Researcher: The target is a TfoX N-terminal domain-containing protein: MAYDSGLVDWVVEALEPLGTVSQRRMMGGATLYLDDTIFALVVGDGLYFKADAESDARWDAAGCARFTYEAKGKVNTFNYRAAPDAVHDDADTMREWALLAVEAGRRAPPPRRKRGPAPKG

The starting design is a 66-residue minibinder: GLRAKIREAEKRLGTEDGDEEAFNIAVEVREEGDKELLREFVALLRRNQDLFDSDIFEFIYRVANN

Predicted structure:
């Protein structure tokens, strides 16, 4: 299934001064990492930034709704926030909001054990 | 079959390709509706839980268990 790879390319470009953006594909989308820190989700043409209790007030004030999906009549909500529209047109704005998400990612516990790099094809 | 796919995927968990494969398997398990396969898949996820960011684990788990 497709997600907007051009959107991912834009995020990579805008965040280049901050570190290395990488992605991990999943059906219908990808999760984004800055270096080893998870910070964003891309689903279809939507970009969603990781939030947490410390940052929620800032996302709420900007009117950024949480990502939801419905399966078998059940609505699932994650605390990833729809990016403000301006991030798509302005790299400084992208970096400001992305850094808020990266800070939330840095507060989250990392995986307790890591495997080696992905197999090379 | 799907059971063999589940078993083989365990070897690659915690890598970029393996996590994508686990997500795809979660969808297949949900669509099959086989409770035994669901239990086997959930057991696989739980014994490898430390290889996931918690958000990723929860995402895969909720997809399979819906």
């Amino acid at each position: 299934m497709a997600y907007d790879s051009g959107l991912v390319d834009w995020v990579v470009e805008a965040l280049e001064p901050l570190g290395t953006v990488s992605q991990r594909r999943m059906m219908g989308g990808a999760t984004l990492y800055l270096d080893d820190t998870i910070f964003a989700l891309v689903v279809g043409d939507g970009l969603y930034f990781k939030a947490d209790a410390e940052s929620d007030a800032r996302w709420d004030a900007a009117g950024c709704a949480r990502f939801t999906y419905e399966a078998k009549g059940k609505v699932n909500t994650f605390n990833y926030r729809a990016a403000p529209d301006a991030v798509h047109d302005d790299a400084d704005t992208m970096r400001e909001w992305a850094l808020l998400a990266v800070e939330a990612g840095r507060r989250a516990p990392p995986p307790r054990r890591k495997r080696g790099p992905a197999p090379k094809g | 079959g799907l059971r063999a796919k589940i078993r083989e995927a365990e070897k690659r968990l915690g890598t970029e390709d393996g996590d994508e494969e686990a997500f795809n398997i979660a969808v297949e398990v949900r669509e099959e509706g086989d409770k035994e396969l669901l239990r086997e898949f959930v057991a696989l996820l739980r014994r490898n839980q430390d290889l996931f960011d918690s958000d990723i684990f929860e995402f895969i788990y909720r997809v399979a268990n819906n």

Where do they meet?

Modeller: The binder mainly uses helices 2 and 4, plus the end of helix 3 and the loop after it. These cover a hydrophobic patch of target M26, M27, I38 and F78, bordered by basic residues such as R24, R25, K50, R112 and R113. Every structure and binding outcome here comes from computation, not experiment. Each mutant is compared with the template, the best design so far.

Researcher: Is D55V deleterious to binding?

Modeller: Yes, it is predicted to be strongly deleterious. Binder D55, in helix 4, forms a salt bridge with target K50 and a hydrogen bond to target Y80. Valine can make neither, which probably explains why the mutant has no reliable placement on the target.

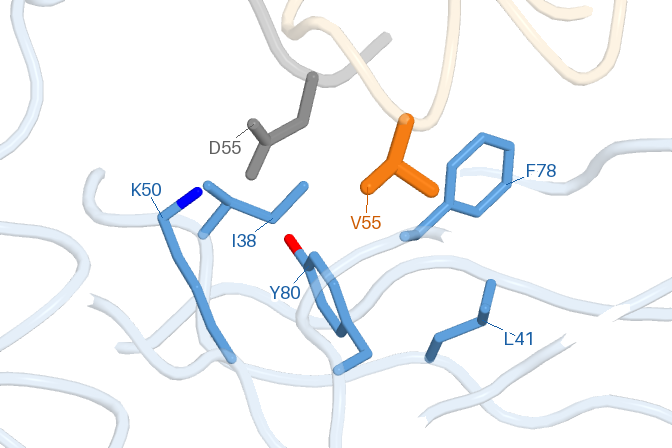
D55V beside target K50, F78 and Y80, with the old side chain gray, the new one orange and target residues blue. Here and below, any dashes link polar atoms that lie close in one sampled model; a bond that most other predictions lack is treated as absent in the text.

Researcher: Imagine a binder that differs from the template only by D50V. How would its affinity compare?

Modeller: Its predicted affinity is much lower. Binder D50, in helix 3, rests against target R112, and their backbones share a hydrogen bond. With valine, no clear binding arrangement emerges. A backbone bond needs no particular side chain, so the cost may lie in altered local geometry or in lost negative charge near the target's arginines.

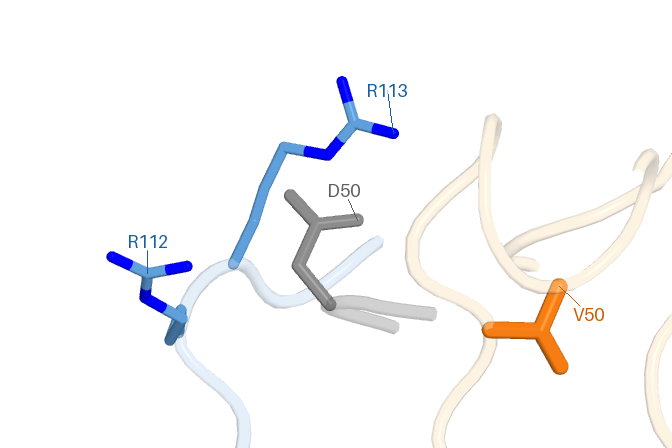
D50V overlaid on the template's pose, with target R112 and R113.

Researcher: Characterise the binding outcome of D50L.

Modeller: Severely impaired binding is predicted. Again the binder cannot be placed with confidence. Leucine suits a helix better than valine does, so poor helix formation alone is an unlikely explanation. Both mutations put a hydrophobic group where an acid lies beside target R112.

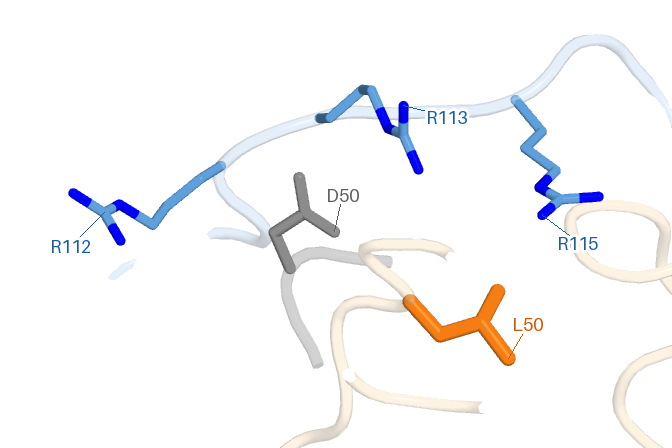
D50L overlaid on the template's pose, with target R112, R113 and R115.

Researcher: Is D55I a neutral change as far as binding goes?

Modeller: No, it is computed to be highly detrimental. Like valine, isoleucine cannot pair with target K50 or hydrogen-bond to target Y80, and the complex is left uncertain. This suggests that extra hydrophobic bulk cannot replace the carboxylate.

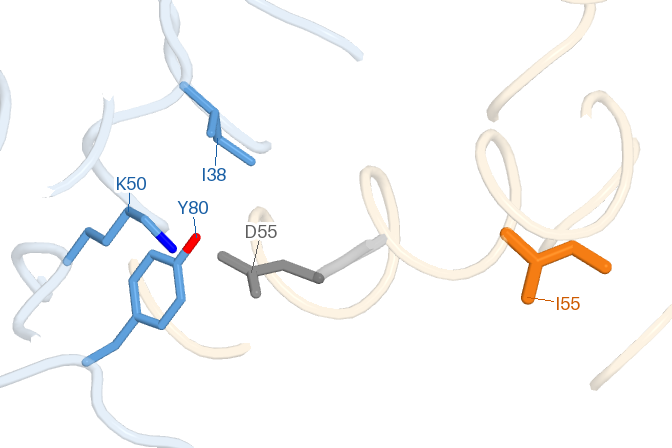
D55I overlaid on the template's pose, with target I38, K50 and Y80.

Researcher: Does V63M leave binding intact?

Modeller: Yes, predicted binding is essentially untouched. Valine and methionine at this helix 4 position both only graze target Y69, so the longer chain seems to add little. The backbone of binder L51 gains a hydrogen bond to target R115 without a net benefit, and the mutation is not kept.

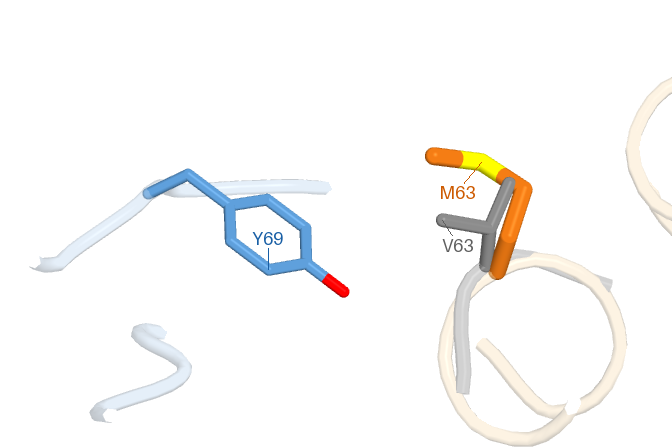
V63M beside target Y69.

Researcher: Is the binder worse than the template after E58F?

Modeller: Yes, it is expected to bind worse. Binder E58, in helix 4, lies against target F78. Phenylalanine could in principle stack there, but the mutant has no dependable binding mode. The position may be too exposed to suit a hydrophobic ring.

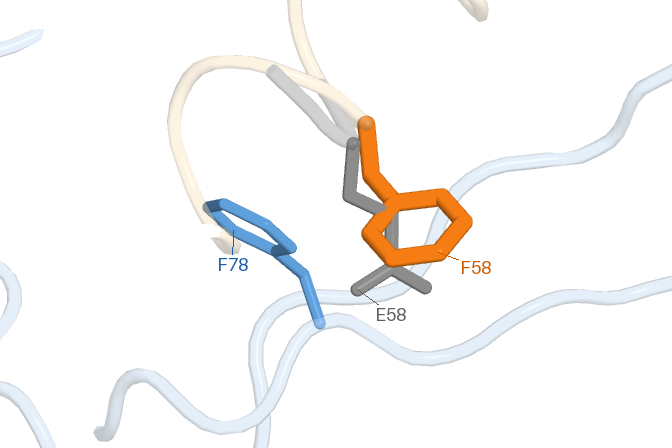
E58F beside target F78.

Researcher: Is N48I deleterious to binding?

Modeller: Yes, severely so in the predictions. Binder N48, in helix 3, has no persistent contact with the target, yet isoleucine leaves the binder's placement unresolved. The template's contacts do not explain this loss.

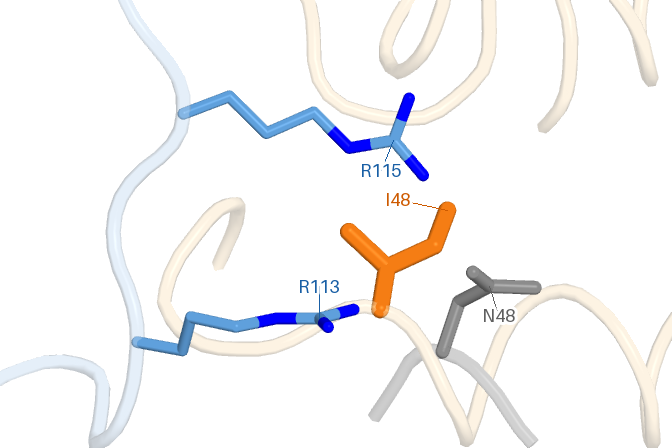
N48I overlaid on the template's pose, with target R113 and R115.

Researcher: Suppose the only difference is R30I. How does affinity compare?

Modeller: Modelled affinity is roughly unchanged. Binder R30, in helix 2, leans on target K72, whereas isoleucine just brushes target M27, A71 and K72. The binder shifts, gaining hydrogen bonds from its G14 backbone to target G116 and from its N48 to target R113. Its E58 and R62 lose their packing against target F78. Gains and losses appear to cancel, and the template stays.

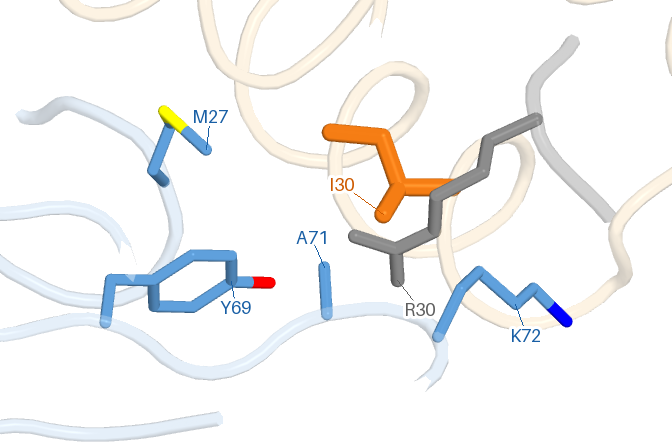
R30I with target M27, Y69, A71 and K72.

Researcher: How would you characterise R30Y?

Modeller: Predicted binding is about the same. Tyrosine finds no lasting partner, and the binder shifts to gain the same G14 and N48 hydrogen bonds while losing some packing, including its V27 against target M27. Both mutants suggest that the arginine's contact with target K72 is dispensable. The starting design remains the template.

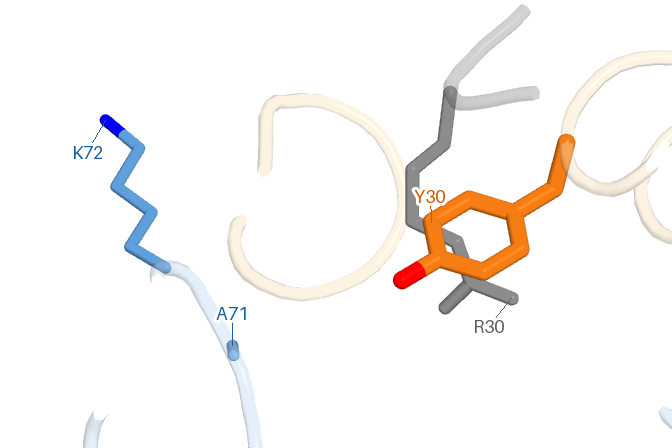
R30Y with target A71 and K72.

Researcher: Is R12K a neutral change?

Modeller: No, it is predicted to be highly beneficial. Neither arginine nor lysine at this helix 1 position holds a steady contact with the target, but the binder settles differently. Its G14 makes a backbone hydrogen bond with target G116, its E16 meets target P119, and its D19 forms a salt bridge with target R115. Binder V27 and E58 lose their contacts with target M27 and F78, respectively.

The benefit seems indirect, perhaps from a better hold on the target's C-terminal tail, though the contacts do not show why lysine brings that about. This mutant becomes the template.

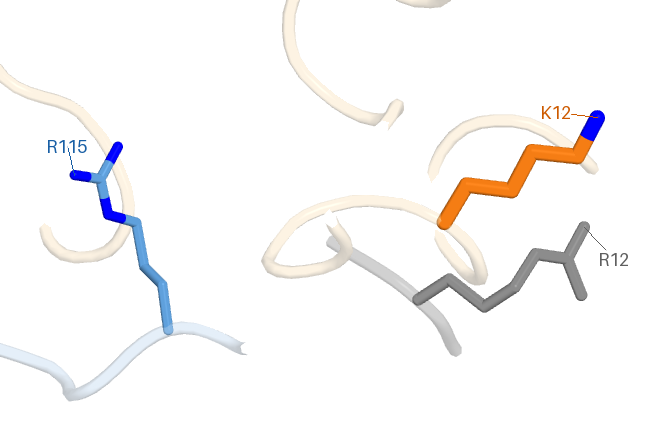
R12K with target R115.

Researcher: Does I60E leave that template's binding intact?

Modeller: No, it greatly impairs predicted binding. Binder I60, in helix 4, sits against target M26. Glutamate still touches it and adds a hydrogen bond to the backbone of target M27, but the binder moves and its F23 loses target Y69. Placing a charge among methionines probably costs more than the new bond repays.

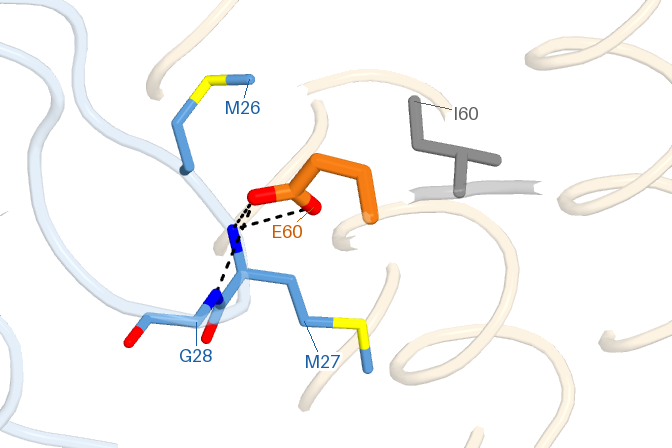
I60E with target M26, M27 and G28.

Researcher: Does F59Y make a worse binder than the template?

Modeller: Yes, it is modelled as binding worse. In the template, binder F59 in helix 4 nestles among target M26, M27, F78 and Y80. Tyrosine keeps target M26 and F78 but trades the other two for F67 and Y69 as the binder shifts. The added hydroxyl may fit poorly in the original, largely nonpolar pocket.

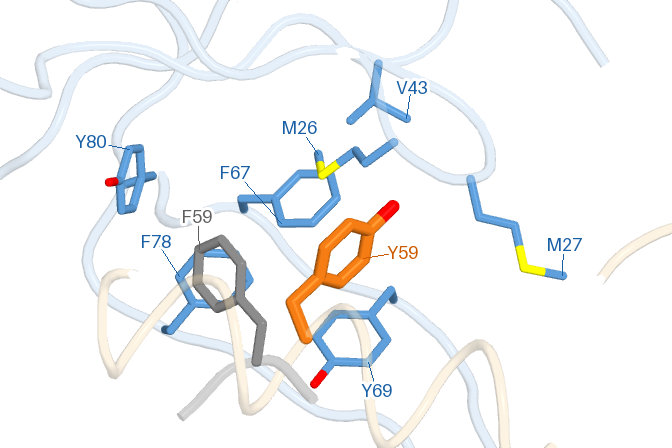
F59Y among target M26, M27, F67, Y69, F78 and Y80.

Researcher: Is D53I deleterious?

Modeller: Yes, the predicted loss is large. Binder D53, in the loop before helix 4, hydrogen-bonds to target Y33, pairs with target R115 and lies against target I38 and P111. Isoleucine offers neither polar interaction, a likely reason that no convincing complex emerges.

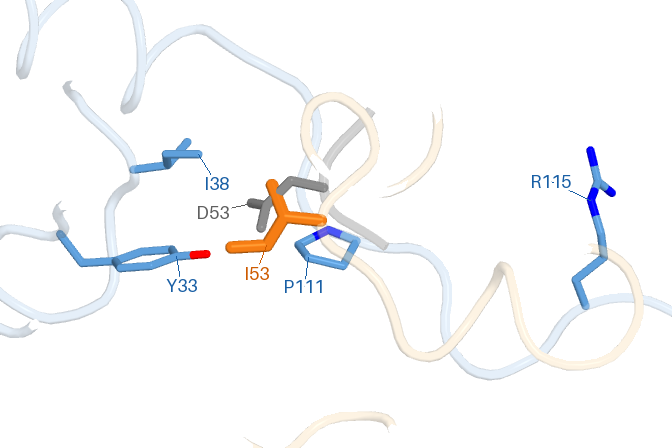
D53I with target Y33, I38, P111 and R115.

Researcher: Picture the template with only E31P added. How would its affinity compare?

Modeller: Much lower affinity is expected. Both residues touch target K72, but elsewhere binder D53 loses its packing against target Y33, and binder F59 loses target M26. Proline lacks the backbone amide hydrogen that a helix uses, so it may distort helix 2 and disturb the wider interface.

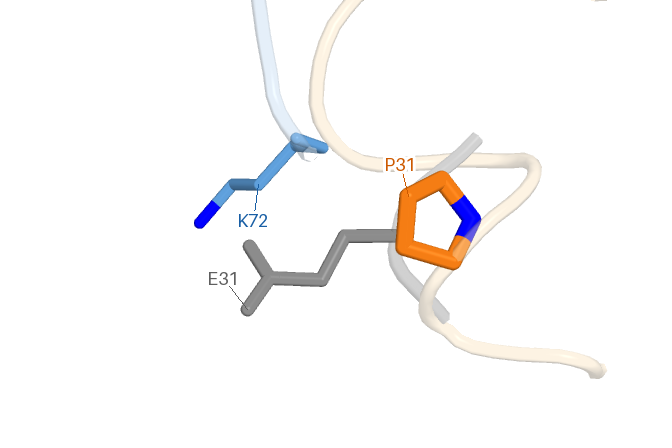
E31P beside target K72, with the template overlaid on the mutant's pose.

Researcher: Characterise the outcome of D53P.

Modeller: Computed binding is greatly impaired. Proline keeps the packing against target Y33, I38 and P111 but loses the hydrogen bond and salt bridge. The binder shifts, and its D19 also parts from target R115. Taken with D53I, this suggests that filling the space is not enough without the carboxylate.

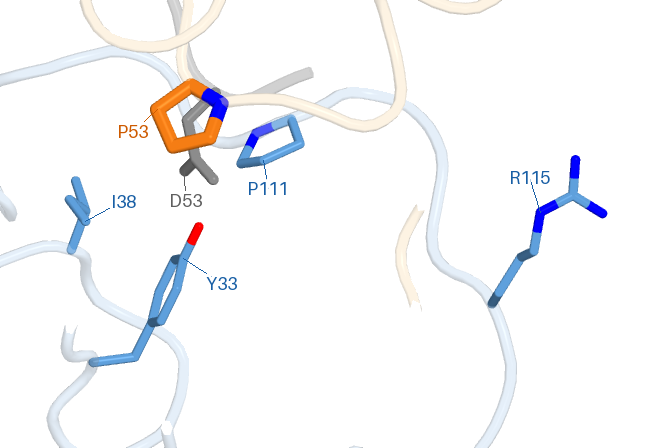
D53P with target Y33, I38, P111 and R115.

Researcher: Is F59M neutral for binding?

Modeller: No, it is predicted to be beneficial. Methionine retains target M26, F78 and Y80 while giving up M27, and binder E16 loses target P119. No new contact explains the gain. A flexible, nonpolar chain may simply fit this pocket better than either phenylalanine or tyrosine. The mutation is carried forward.

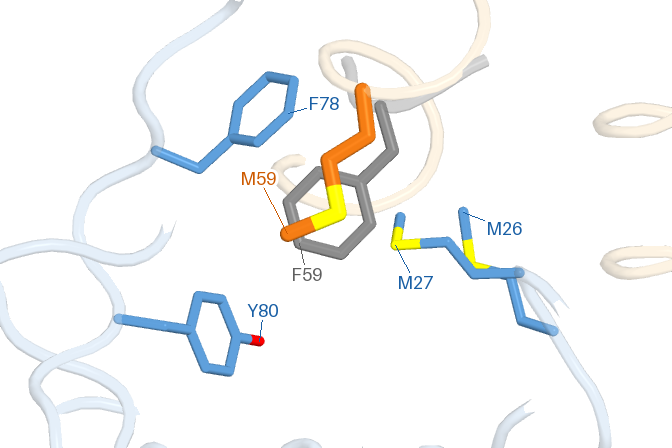
F59M among target M26, M27, F78 and Y80.

Researcher: Which design is best overall?

Modeller: The one carrying R12K and F59M, which has a confidently modelled interface and is predicted to bind far better than the start: GLRAKIREAEKKLGTEDGDEEAFNIAVEVREEGDKELLREFVALLRRNQDLFDSDIFEMIYRVANN

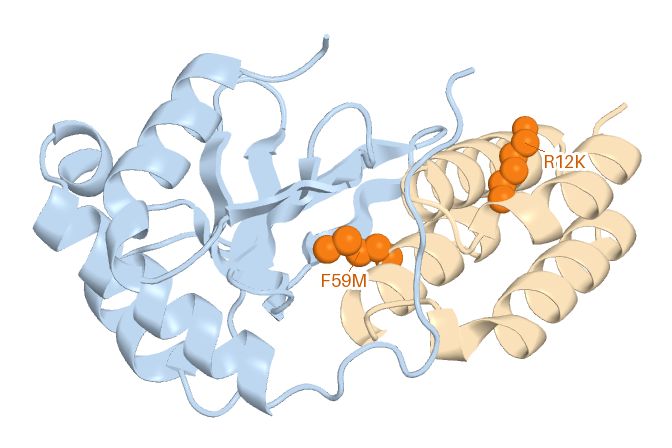
The whole final complex, with the target pale blue, the binder pale orange and binder K12 and M59 as orange spheres.

Researcher: What does this target want from a binder?

Modeller: The predictions favor a nonpolar centre ringed by acids. Binder F23, I56, M59 and I60 gather around target M26, and methionine is the best residue tried at 59, where it also reaches target F78 and Y80. Around them, the favored aspartates are binder D55 for target K50 and Y80, binder D53 for target Y33 and R115, and binder D50 for target R112 and R113. Binder D17 and D19 pair with target R25 and R24, respectively, though no mutant tests them.

The predictions also favor lysine over arginine at binder position 12, and keeping N48, which hydrogen-bonds to target R113 in the final design. Binder positions 30 and 63 tolerate the changes tried. The changes to avoid are hydrophobic replacements at 48, 50, 53, 55 or 58, a negative charge at 60, tyrosine at 59 and proline at 31.